# Side-chain replacements in a minibinder for a plant leucine-rich repeat protein

The starting design is a 94-residue minibinder that the prediction cannot place reliably on its target, a leucine-rich repeat-containing N-terminal plant-type domain-containing protein from Pentapetalae. All structures and binding effects described here are computed, not measured.

Target sequence: MALPFTITALALACLWSSVSPDDQGEALFALRSSLRASPQQLSDWNLNQVDPCTWSQVICDEQKHVTSLTLSDMNFSSGTLSSGIGILKTLKTLTLKGNGITGEIPESIGNLSSLTSLDLEDNQLSGPIPPTLGNLSNIQFLTLSRNNLNGTVPDSLTGLSKLINILLDSNNLSGEIPQSLFDIPKYKYV

Starting design: MKKKTIKLSDGSILEIELGRSEDGKVLYQDIYIKENGKIVVFLFVSVEIDENANIIEPKPFTLMYKPTEERRKLAKKLVEEALEELEEEAEKLK

Modelled complex:
Amino acid sequence: MALPFTITALALACLWSSVSPDDQGEALFALRSSLRASPQQLSDWNLNQVDPCTWSQVICDEQKHVTSLTLSDMNFSSGTLSSGIGILKTLKTLTLKGNGITGEIPESIGNLSSLTSLDLEDNQLSGPIPPTLGNLSNIQFLTLSRNNLNGTVPDSLTGLSKLINILLDSNNLSGEIPQSLFDIPKYKYV
Amino acid sequence: MKKKTIKLSDGSILEIELGRSEDGKVLYQDIYIKENGKIVVFLFVSVEIDENANIIEPKPFTLMYKPTEERRKLAKKLVEEALEELEEEAEKLK
């Protein structure tokens, strides 16, 4: 059985380096690849470092865990979101606004249990809003505006008691907004 | 408690309702813009008040489902006006 080329290439790169990349750096590098970044874009993202915490657009906490990723207005046309982003469990801010990103929102974004801000506005994302976004129990700002999303607004979003902003406009969504979404801001005061 | 209904120039309906939380610590407005009976914008604009009715901080909530750019601008204006009205309501409690 042959190993996938990318796994084999990464293993060989680690043997040539005194530094092995961590899972966060591998996940972010895979994202760079799925976004189809040009050689000039995110060029300091490389697998010769243990962690991604010095990479542009990446912010980490004192324990070297990624807490913020901001890729705004960088033109990733024809790129897609890597499902591998879901391993960044300490991520609090994910902003991919204004990039022309295509494909679907991966269900694995629901694994980002520390996420407080998700901004995917102004892309070409398609398919449904994943019901797994209802797992983002700390989410405060959810912006999916100006995409090509379809289907209905998932009922699972009604449990997100910390929401401050939900922006879903300029999509192809159908059906009515779940009635309990209008009660979210009032749960704090009962 | 006040409730207002206004027909907008594009034919949509603006509904505004002033309220207060059960514990009395929050003054708020529910603001709806409805198109053909369906909510396309929902704003919840609130202020938390202390025991002397001084405003501690504003706490807006925004849900926009099918707004136009004109409705985004209107929503911003409605939030600003709601905060002014909530400041006036808090002053009445002093």
């Amino acid at each position: 059985m042959a190993l996938p080329f990318t796994i084999t290439a990464l293993a060989l790169a680690c043997l040539w380096s005194s530094v092995s990349p961590d899972d966060q750096g591998e996940a972010l590098f895979a994202l760079r690849s799925s976004l189809r970044a040009s050689p000039q874009q995110l060029s300091d993202w490389n697998l010769n470092q243990v962690d991604p915490c010095t990479w542009s657009q990446v912010i980490c906490d004192e324990q070297k865990h990624v807490t913020s990723l901001t890729l705004s207005d960088m033109n990733f046309s024809s790129g897609t979101l890597s499902s591998g982003i879901g391993i960044l469990k300490t991520l609090k801010t994910l902003t991919l606004k204004g990039n022309g990103i295509t494909g679907e929102i991966p269900e694995s974004i629901g694994n980002l249990s520390s996420l407080t801000s998700l901004d995917l506005e102004d892309n070409q994302l398609s398919g449904p809003i994943p019901p797994t976004l209802g797992n983002l129990s700390n989410i405060q700002f959810l912006t999916l505006s100006r995409n090509n999303l379809n289907g209905t607004v998932p009922d699972s979003l009604t449990g997100l008691s910390k929401l401050i902003n939900i922006l879903l406009d300029s999509n192809n969504l159908s059906g009515e907004i779940p009635q309990s979404l209008f009660d979210i801001p009032k749960y704090k005061y009962v | 408690m006040k409730k207002k209904t206004i027909k907008l120039s594009d034919g949509s309906i603006l509904e505004i309702e002033l309220g207060r939380s059960e514990d009395g610590k929050v003054l708020y407005q529910d603001i709806y813009i409805k198109e053909n009976g369906k909510i396309v914008v929902f704003l919840f604009v609130s202020v938390e008040i202390d025991e002397n009715a001084n405003i501690i901080e504003p706490k807006p909530f925004t849900l926009m489902y099918k707004p136009t750019e004109e409705r985004r601008k209107l929503a911003k204006k409605l939030v600003e006006e709601a905060l002014e009205e909530l400041e006036e309501e808090a002053e009445k409690l002093k």

Each mutant is compared with the parent sequence, the best design up to that point. Residues cited with numbers below 100 belong to the binder, and those above 100 to the target.

## F42->Y

This replacement in strand 4 is predicted to be helpful. The binder now settles into a defined pose, with Y42 against target F182 and P185, nonpolar surfaces that suit an aromatic ring. Phenylalanine also has a ring, so these contacts do not explain the gain. The mutant becomes the parent sequence.

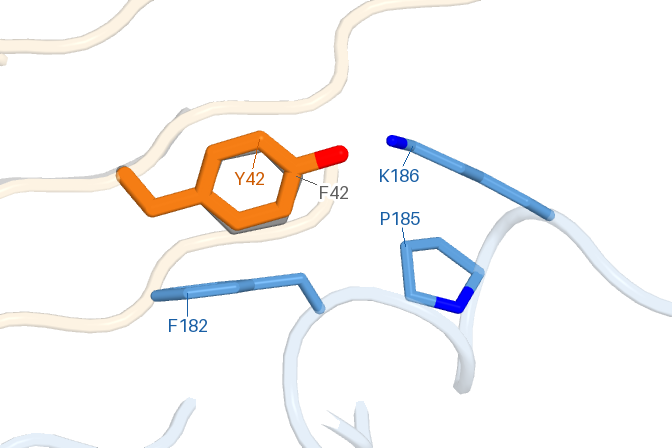
F42->Y beside target F182, P185 and K186, with the old side chain gray, the new one orange and target residues blue. Here and below, any dashes link polar atoms that lie close in one sampled model; the discussion ignores those that don't recur across predictions.

## Y65->F

The prediction for this loop replacement is very harmful. In the parent sequence, Y65 rests on target V153, L173 and I177, makes a backbone hydrogen bond with D169, and hydrogen-bonds to the backbone of S174 and G175. The mutant has no reliable placement, perhaps because this parent depends on the hydroxyl as an anchor. Y65 stays.

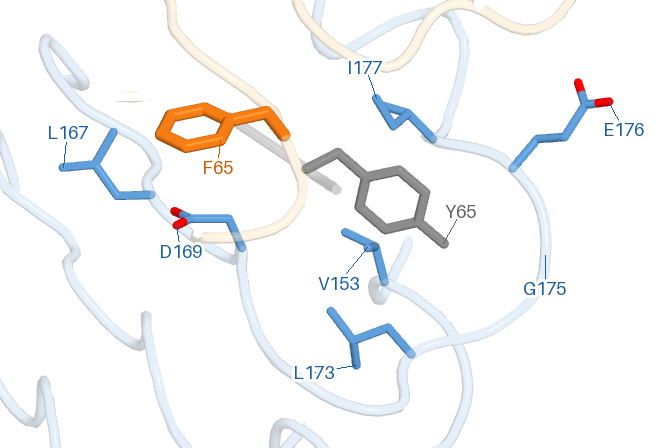
Y65->F overlaid on the parent's pose, near target V153, L173, G175 and I177.

## E22->K/M64->R/E69->R

Together, these replacements are predicted to be very harmful, and they are discarded. Loop residue E22 has no lasting target contact, and E69 in helix 1 only grazes target R146. M64, in strand 5, pairs its backbone with target I166 and L168 and leans on L167 and D169. The mutant loses its defined pose. Arginine may suit the surface by L167 poorly, or repel R146 from position 69, but the effects cannot be separated.

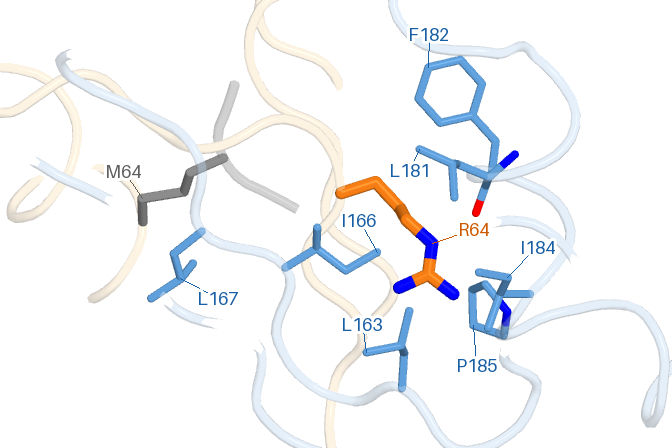
M64->R overlaid on the parent's pose, with target I166, L167, L181 and F182.

## K66->E

Reversing this loop charge is also predicted to be very harmful. K66 hydrogen-bonds to the backbone of target L173, whereas the mutant cannot be placed with confidence. Glutamate cannot donate a side-chain hydrogen bond and may be repelled by nearby target D169. The parent sequence stands.

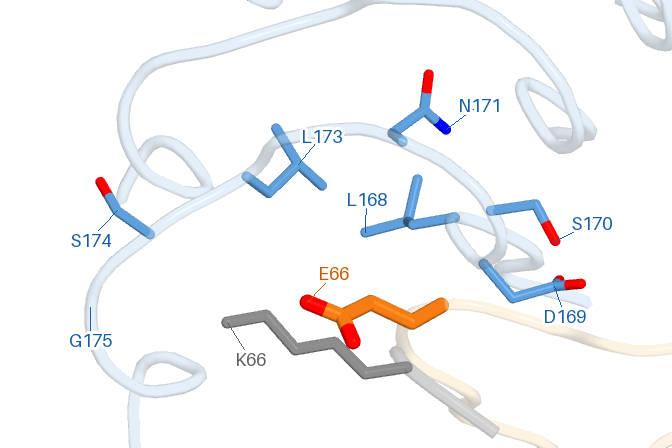
K66->E overlaid on the parent's pose, near target D169, S170 and L173.

## M64->I/Y65->F

This pair is predicted to be very harmful and is dropped. No dependable pose remains to show the strand pairing at 64 or the ring contacts at 65. Since Y65->F alone does the same to this parent, the result says little about isoleucine.

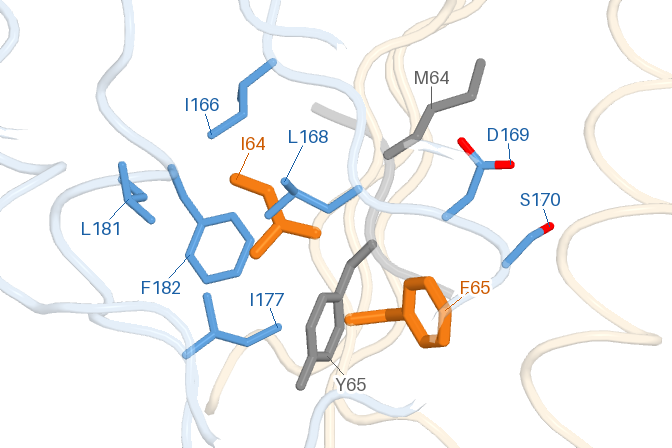
M64->I/Y65->F with target I166, L168, D169 and I177.

## P60->S/M64->I/Y65->F

With a further replacement in strand 5, the predicted effect is still very harmful. P60 only brushes target I164, and serine there does not restore a defined pose. The missing Y65 hydroxyl remains a plausible cause, and the parent sequence is kept.

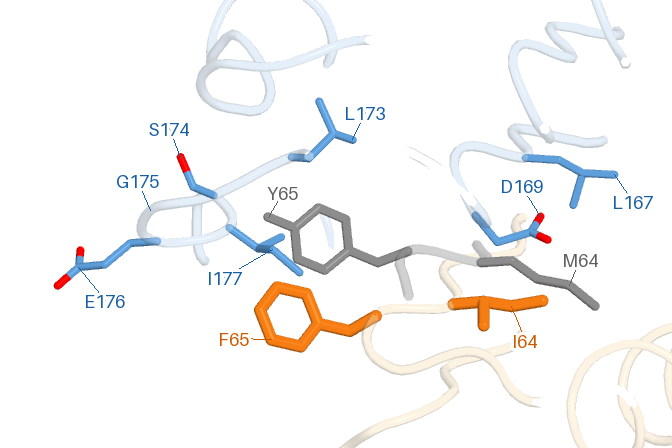
The M64->I and Y65->F replacements with target L167, D169, L173 and I177.

## S21->D/M64->I/P67->V

This combination is predicted to be helpful and becomes the parent sequence. I64 preserves methionine's backbone bonds to target I166 and L168 and its packing on L167 and D169. In the loops, V67 lies against D169 as proline does, and D21 grazes Y189, where serine has no lasting contact.

Elsewhere, S46 gains a hydrogen bond to target Y189, and R72 a salt bridge to E121. Isoleucine's preference for strands may steady the pairing, although no single replacement can be credited.

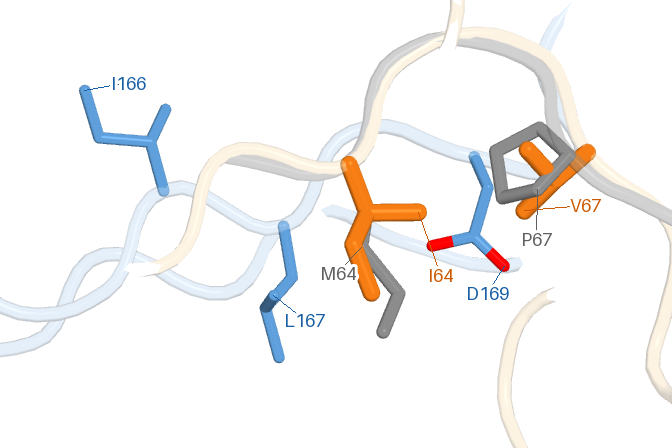
M64->I and P67->V beside target I166, L167 and D169.

## K59->E

In strand 5, this charge reversal is predicted to be harmful. K59 sits near the like charge of target K188, while E59 forms a salt bridge with it, and T62 gains a hydrogen bond to N165. These apparently favorable contacts do not account for the result. K59 is retained.

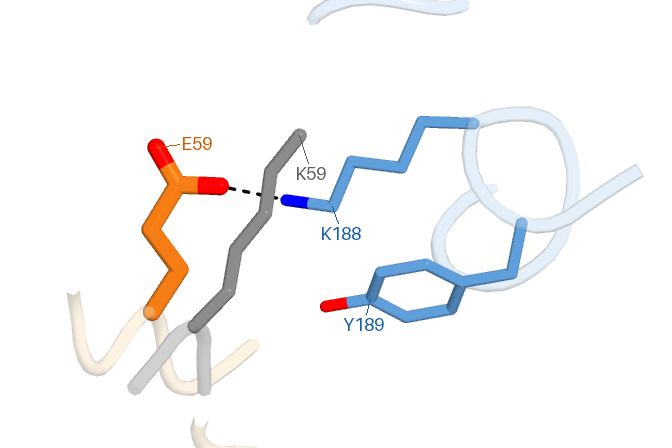
K59->E near target K188 and Y189.

## V26->I

A helpful effect is predicted for this strand 3 replacement. Both side chains lie against target Y189, and isoleucine's extra carbon may cover the ring more fully. I26 joins the parent sequence.

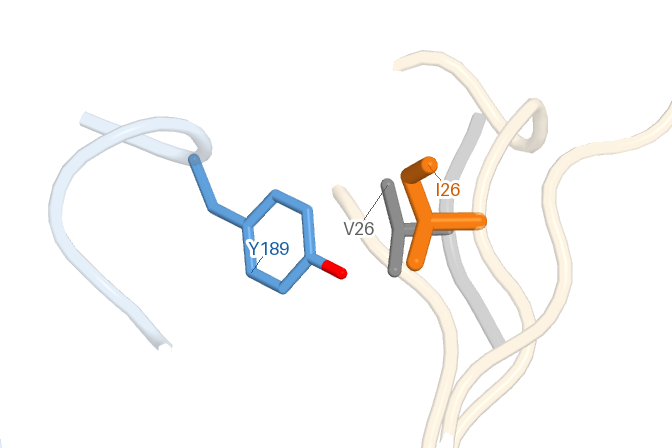
V26->I beside target Y189.

## P60->S/V67->A

These replacements are predicted to be helpful, and both are carried forward. S60 brushes target I164 just as proline does. A67 trades valine's packing on D169 for glancing contact with D169 and S170, and Y65 loses its packing on L168. The contacts offer no clear reason for the gain, though removing proline may let strand 5 adopt a more regular shape.

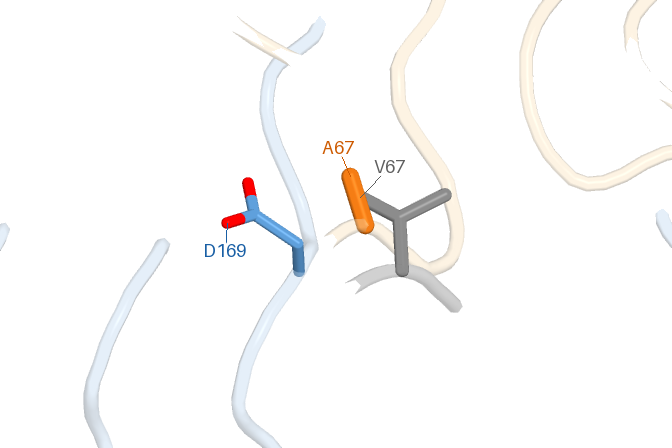
V67->A beside target D169.

## Y65->F/K66->N/K76->D

This mutant is predicted to be harmless, with no real gain, so the parent sequence stays. F65 keeps the packing on target V153, L173 and I177 and rests on G175, but loses the hydrogen bonds. K66 now only grazes D169 and L173, and N66 grazes L173 alone. Position 76, in helix 1, has no lasting contact with either side chain.

The Y65 hydroxyl is thus dispensable here. The improved parent may hold its pose without it, or the accompanying replacements may compensate.

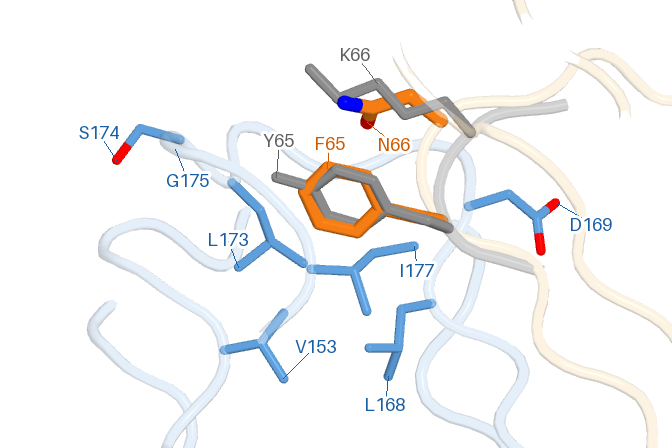
Y65->F and K66->N with target V153, D169, L173, G175 and I177.

## I26->D

Aspartate here is predicted to be harmless but no better, and is not adopted. Packing on target Y189 gives way to a salt bridge with K188, while Y65 loses its backbone bond to D169. The charge pair may make up for the lost nonpolar contact.

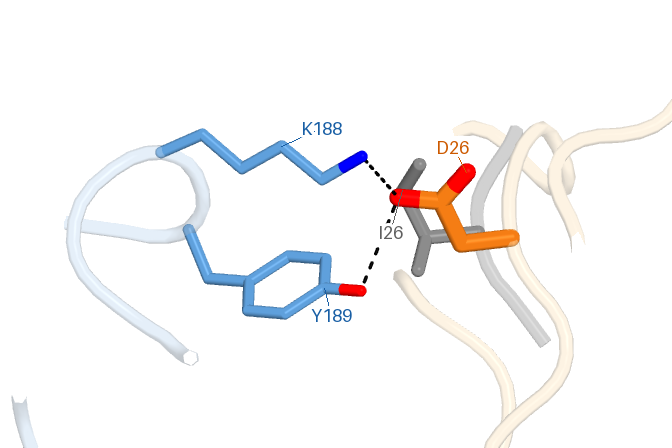
I26->D near target K188 and Y189.

## I16->L

This strand 2 replacement is predicted to be neutral, consistent with neither side chain holding a target contact. The backbone bond to target D169 shifts from Y65 to I64 with no net benefit. I16 remains.

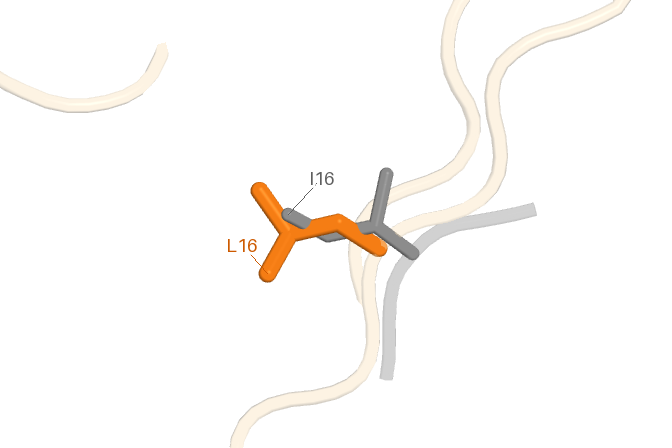
I16->L, with no target residue close enough to be drawn.

## I64->R

On its own, arginine at 64 is predicted to be very harmful. I64 pairs with target I166 and L168 and packs on L167 and D169, but the mutant has no trustworthy pose. Since methionine and isoleucine both support the pairing, this site probably favors a nonpolar side chain over a long, charged one. I64 is kept.

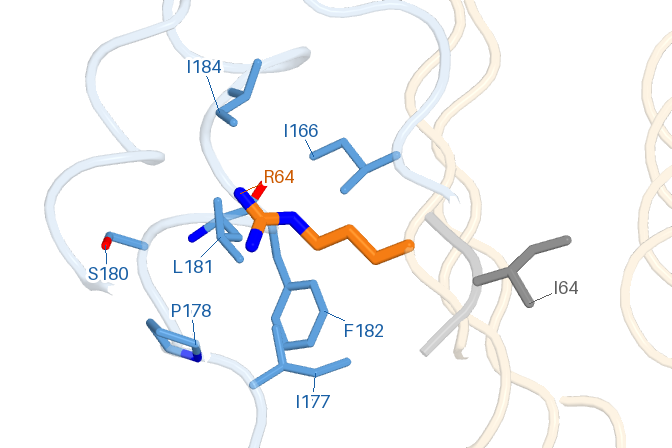
I64->R overlaid on the parent's pose, with target I166, I177, L181 and F182.

## Y65->W

The larger ring is predicted to be harmful and is rejected. W65 still contacts target V153, L173 and I177 and adds L168, but the hydrogen bonds to D169, S174 and G175 disappear. Phenylalanine is tolerated without those bonds in the triple mutant of this parent, so tryptophan's bulk may be the greater problem.

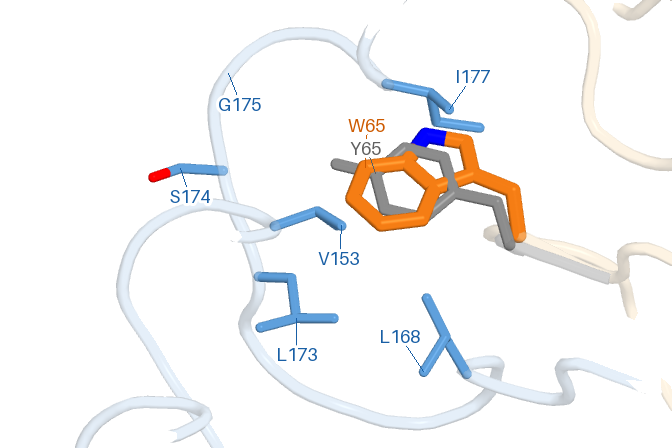
Y65->W with target V153, L168, L173 and I177.

## L63->I/A67->I

The predicted effect of this pair is harmful. In strand 5, I63 keeps leucine's packing on target I166, I177 and L181 and adds F182. I67 presses on D169, which alanine only skims, and K38 gains contact with E176. However, the Y65 backbone bond to D169 and the R72 salt bridge to E121 are lost. The branched side chains may shift the fit unfavorably, though neither is tested alone. The parent sequence is unchanged.

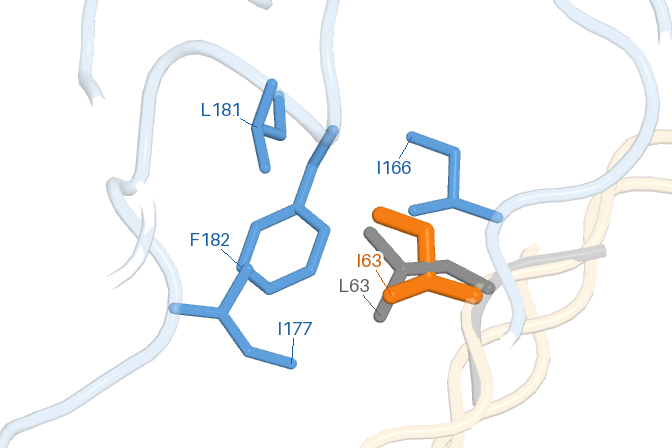
L63->I with target I166, I177, L181 and F182.

## D30->E/Y42->F

This pair is predicted to be helpful and is adopted. In strand 3, E30 maintains aspartate's salt bridge with target K186, perhaps with an easier reach. F42 lies on both F182 and P185, whereas Y42 in this parent contacts only F182. K38 gains packing on E176, and A67 on D169, while Y65 loses its backbone bond to D169. Neither replacement is isolated, but the hydroxyl at 42 is evidently unnecessary in this setting.

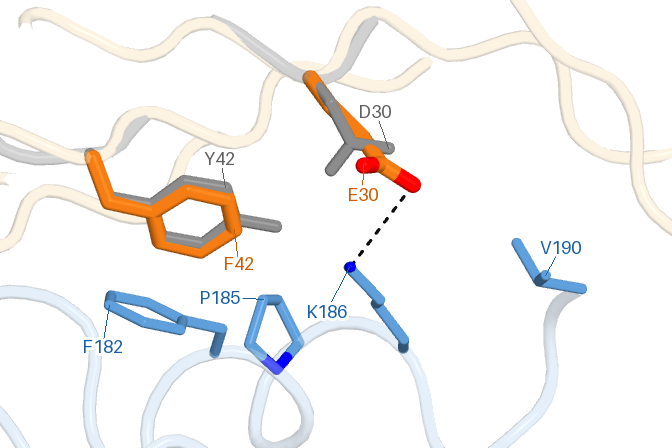
D30->E/Y42->F with target F182, P185, K186 and V190.

## What the predictions favor

The last mutant is the best overall, with a confidently modelled interface and a large predicted improvement on the start. It carries S21->D/V26->I/D30->E/P60->S/M64->I/P67->A.

Final design: MKKKTIKLSDGSILEIELGRDEDGKILYQEIYIKENGKIVVFLFVSVEIDENANIIEPKSFTLIYKATEERRKLAKKLVEEALEELEEEAEKLK

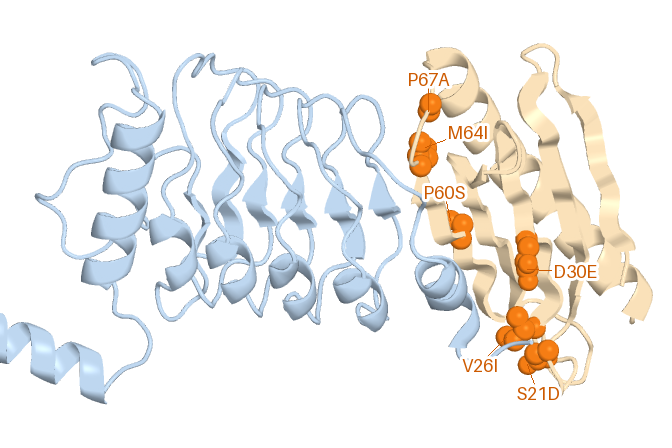
The final complex, with the target pale blue, the binder pale orange and side chains that differ from the start as orange spheres.

The predictions favor a binder strand that pairs, through T62 and I64, with the backbone of target I164, I166 and L168. Nonpolar side chains flank it: F61 on L163, I164, I166, I184 and P185, L63 on I166, I177 and L181, and I64 on L167. Position 65 suits a ring of tyrosine's size against V153, L173 and I177, preferably with a hydroxyl for the S174 and G175 backbone.

A neighboring hydrophobic face, made of I39, F42, F44, I26 and Y28, covers target F182, P185, Y189 and V190, although position 26 also accepts aspartate. Complementary charges line the rim: E30 with K186, K38 with E176, E69 with R146, and R72 with E121 and D169.

The predictions disfavor arginine at 64, tryptophan at 65, glutamate at 59 or 66, and isoleucine at 63 and 67 together. An added salt bridge or packing contact does not by itself make a better design, and a replacement's effect can depend on the sequence around it.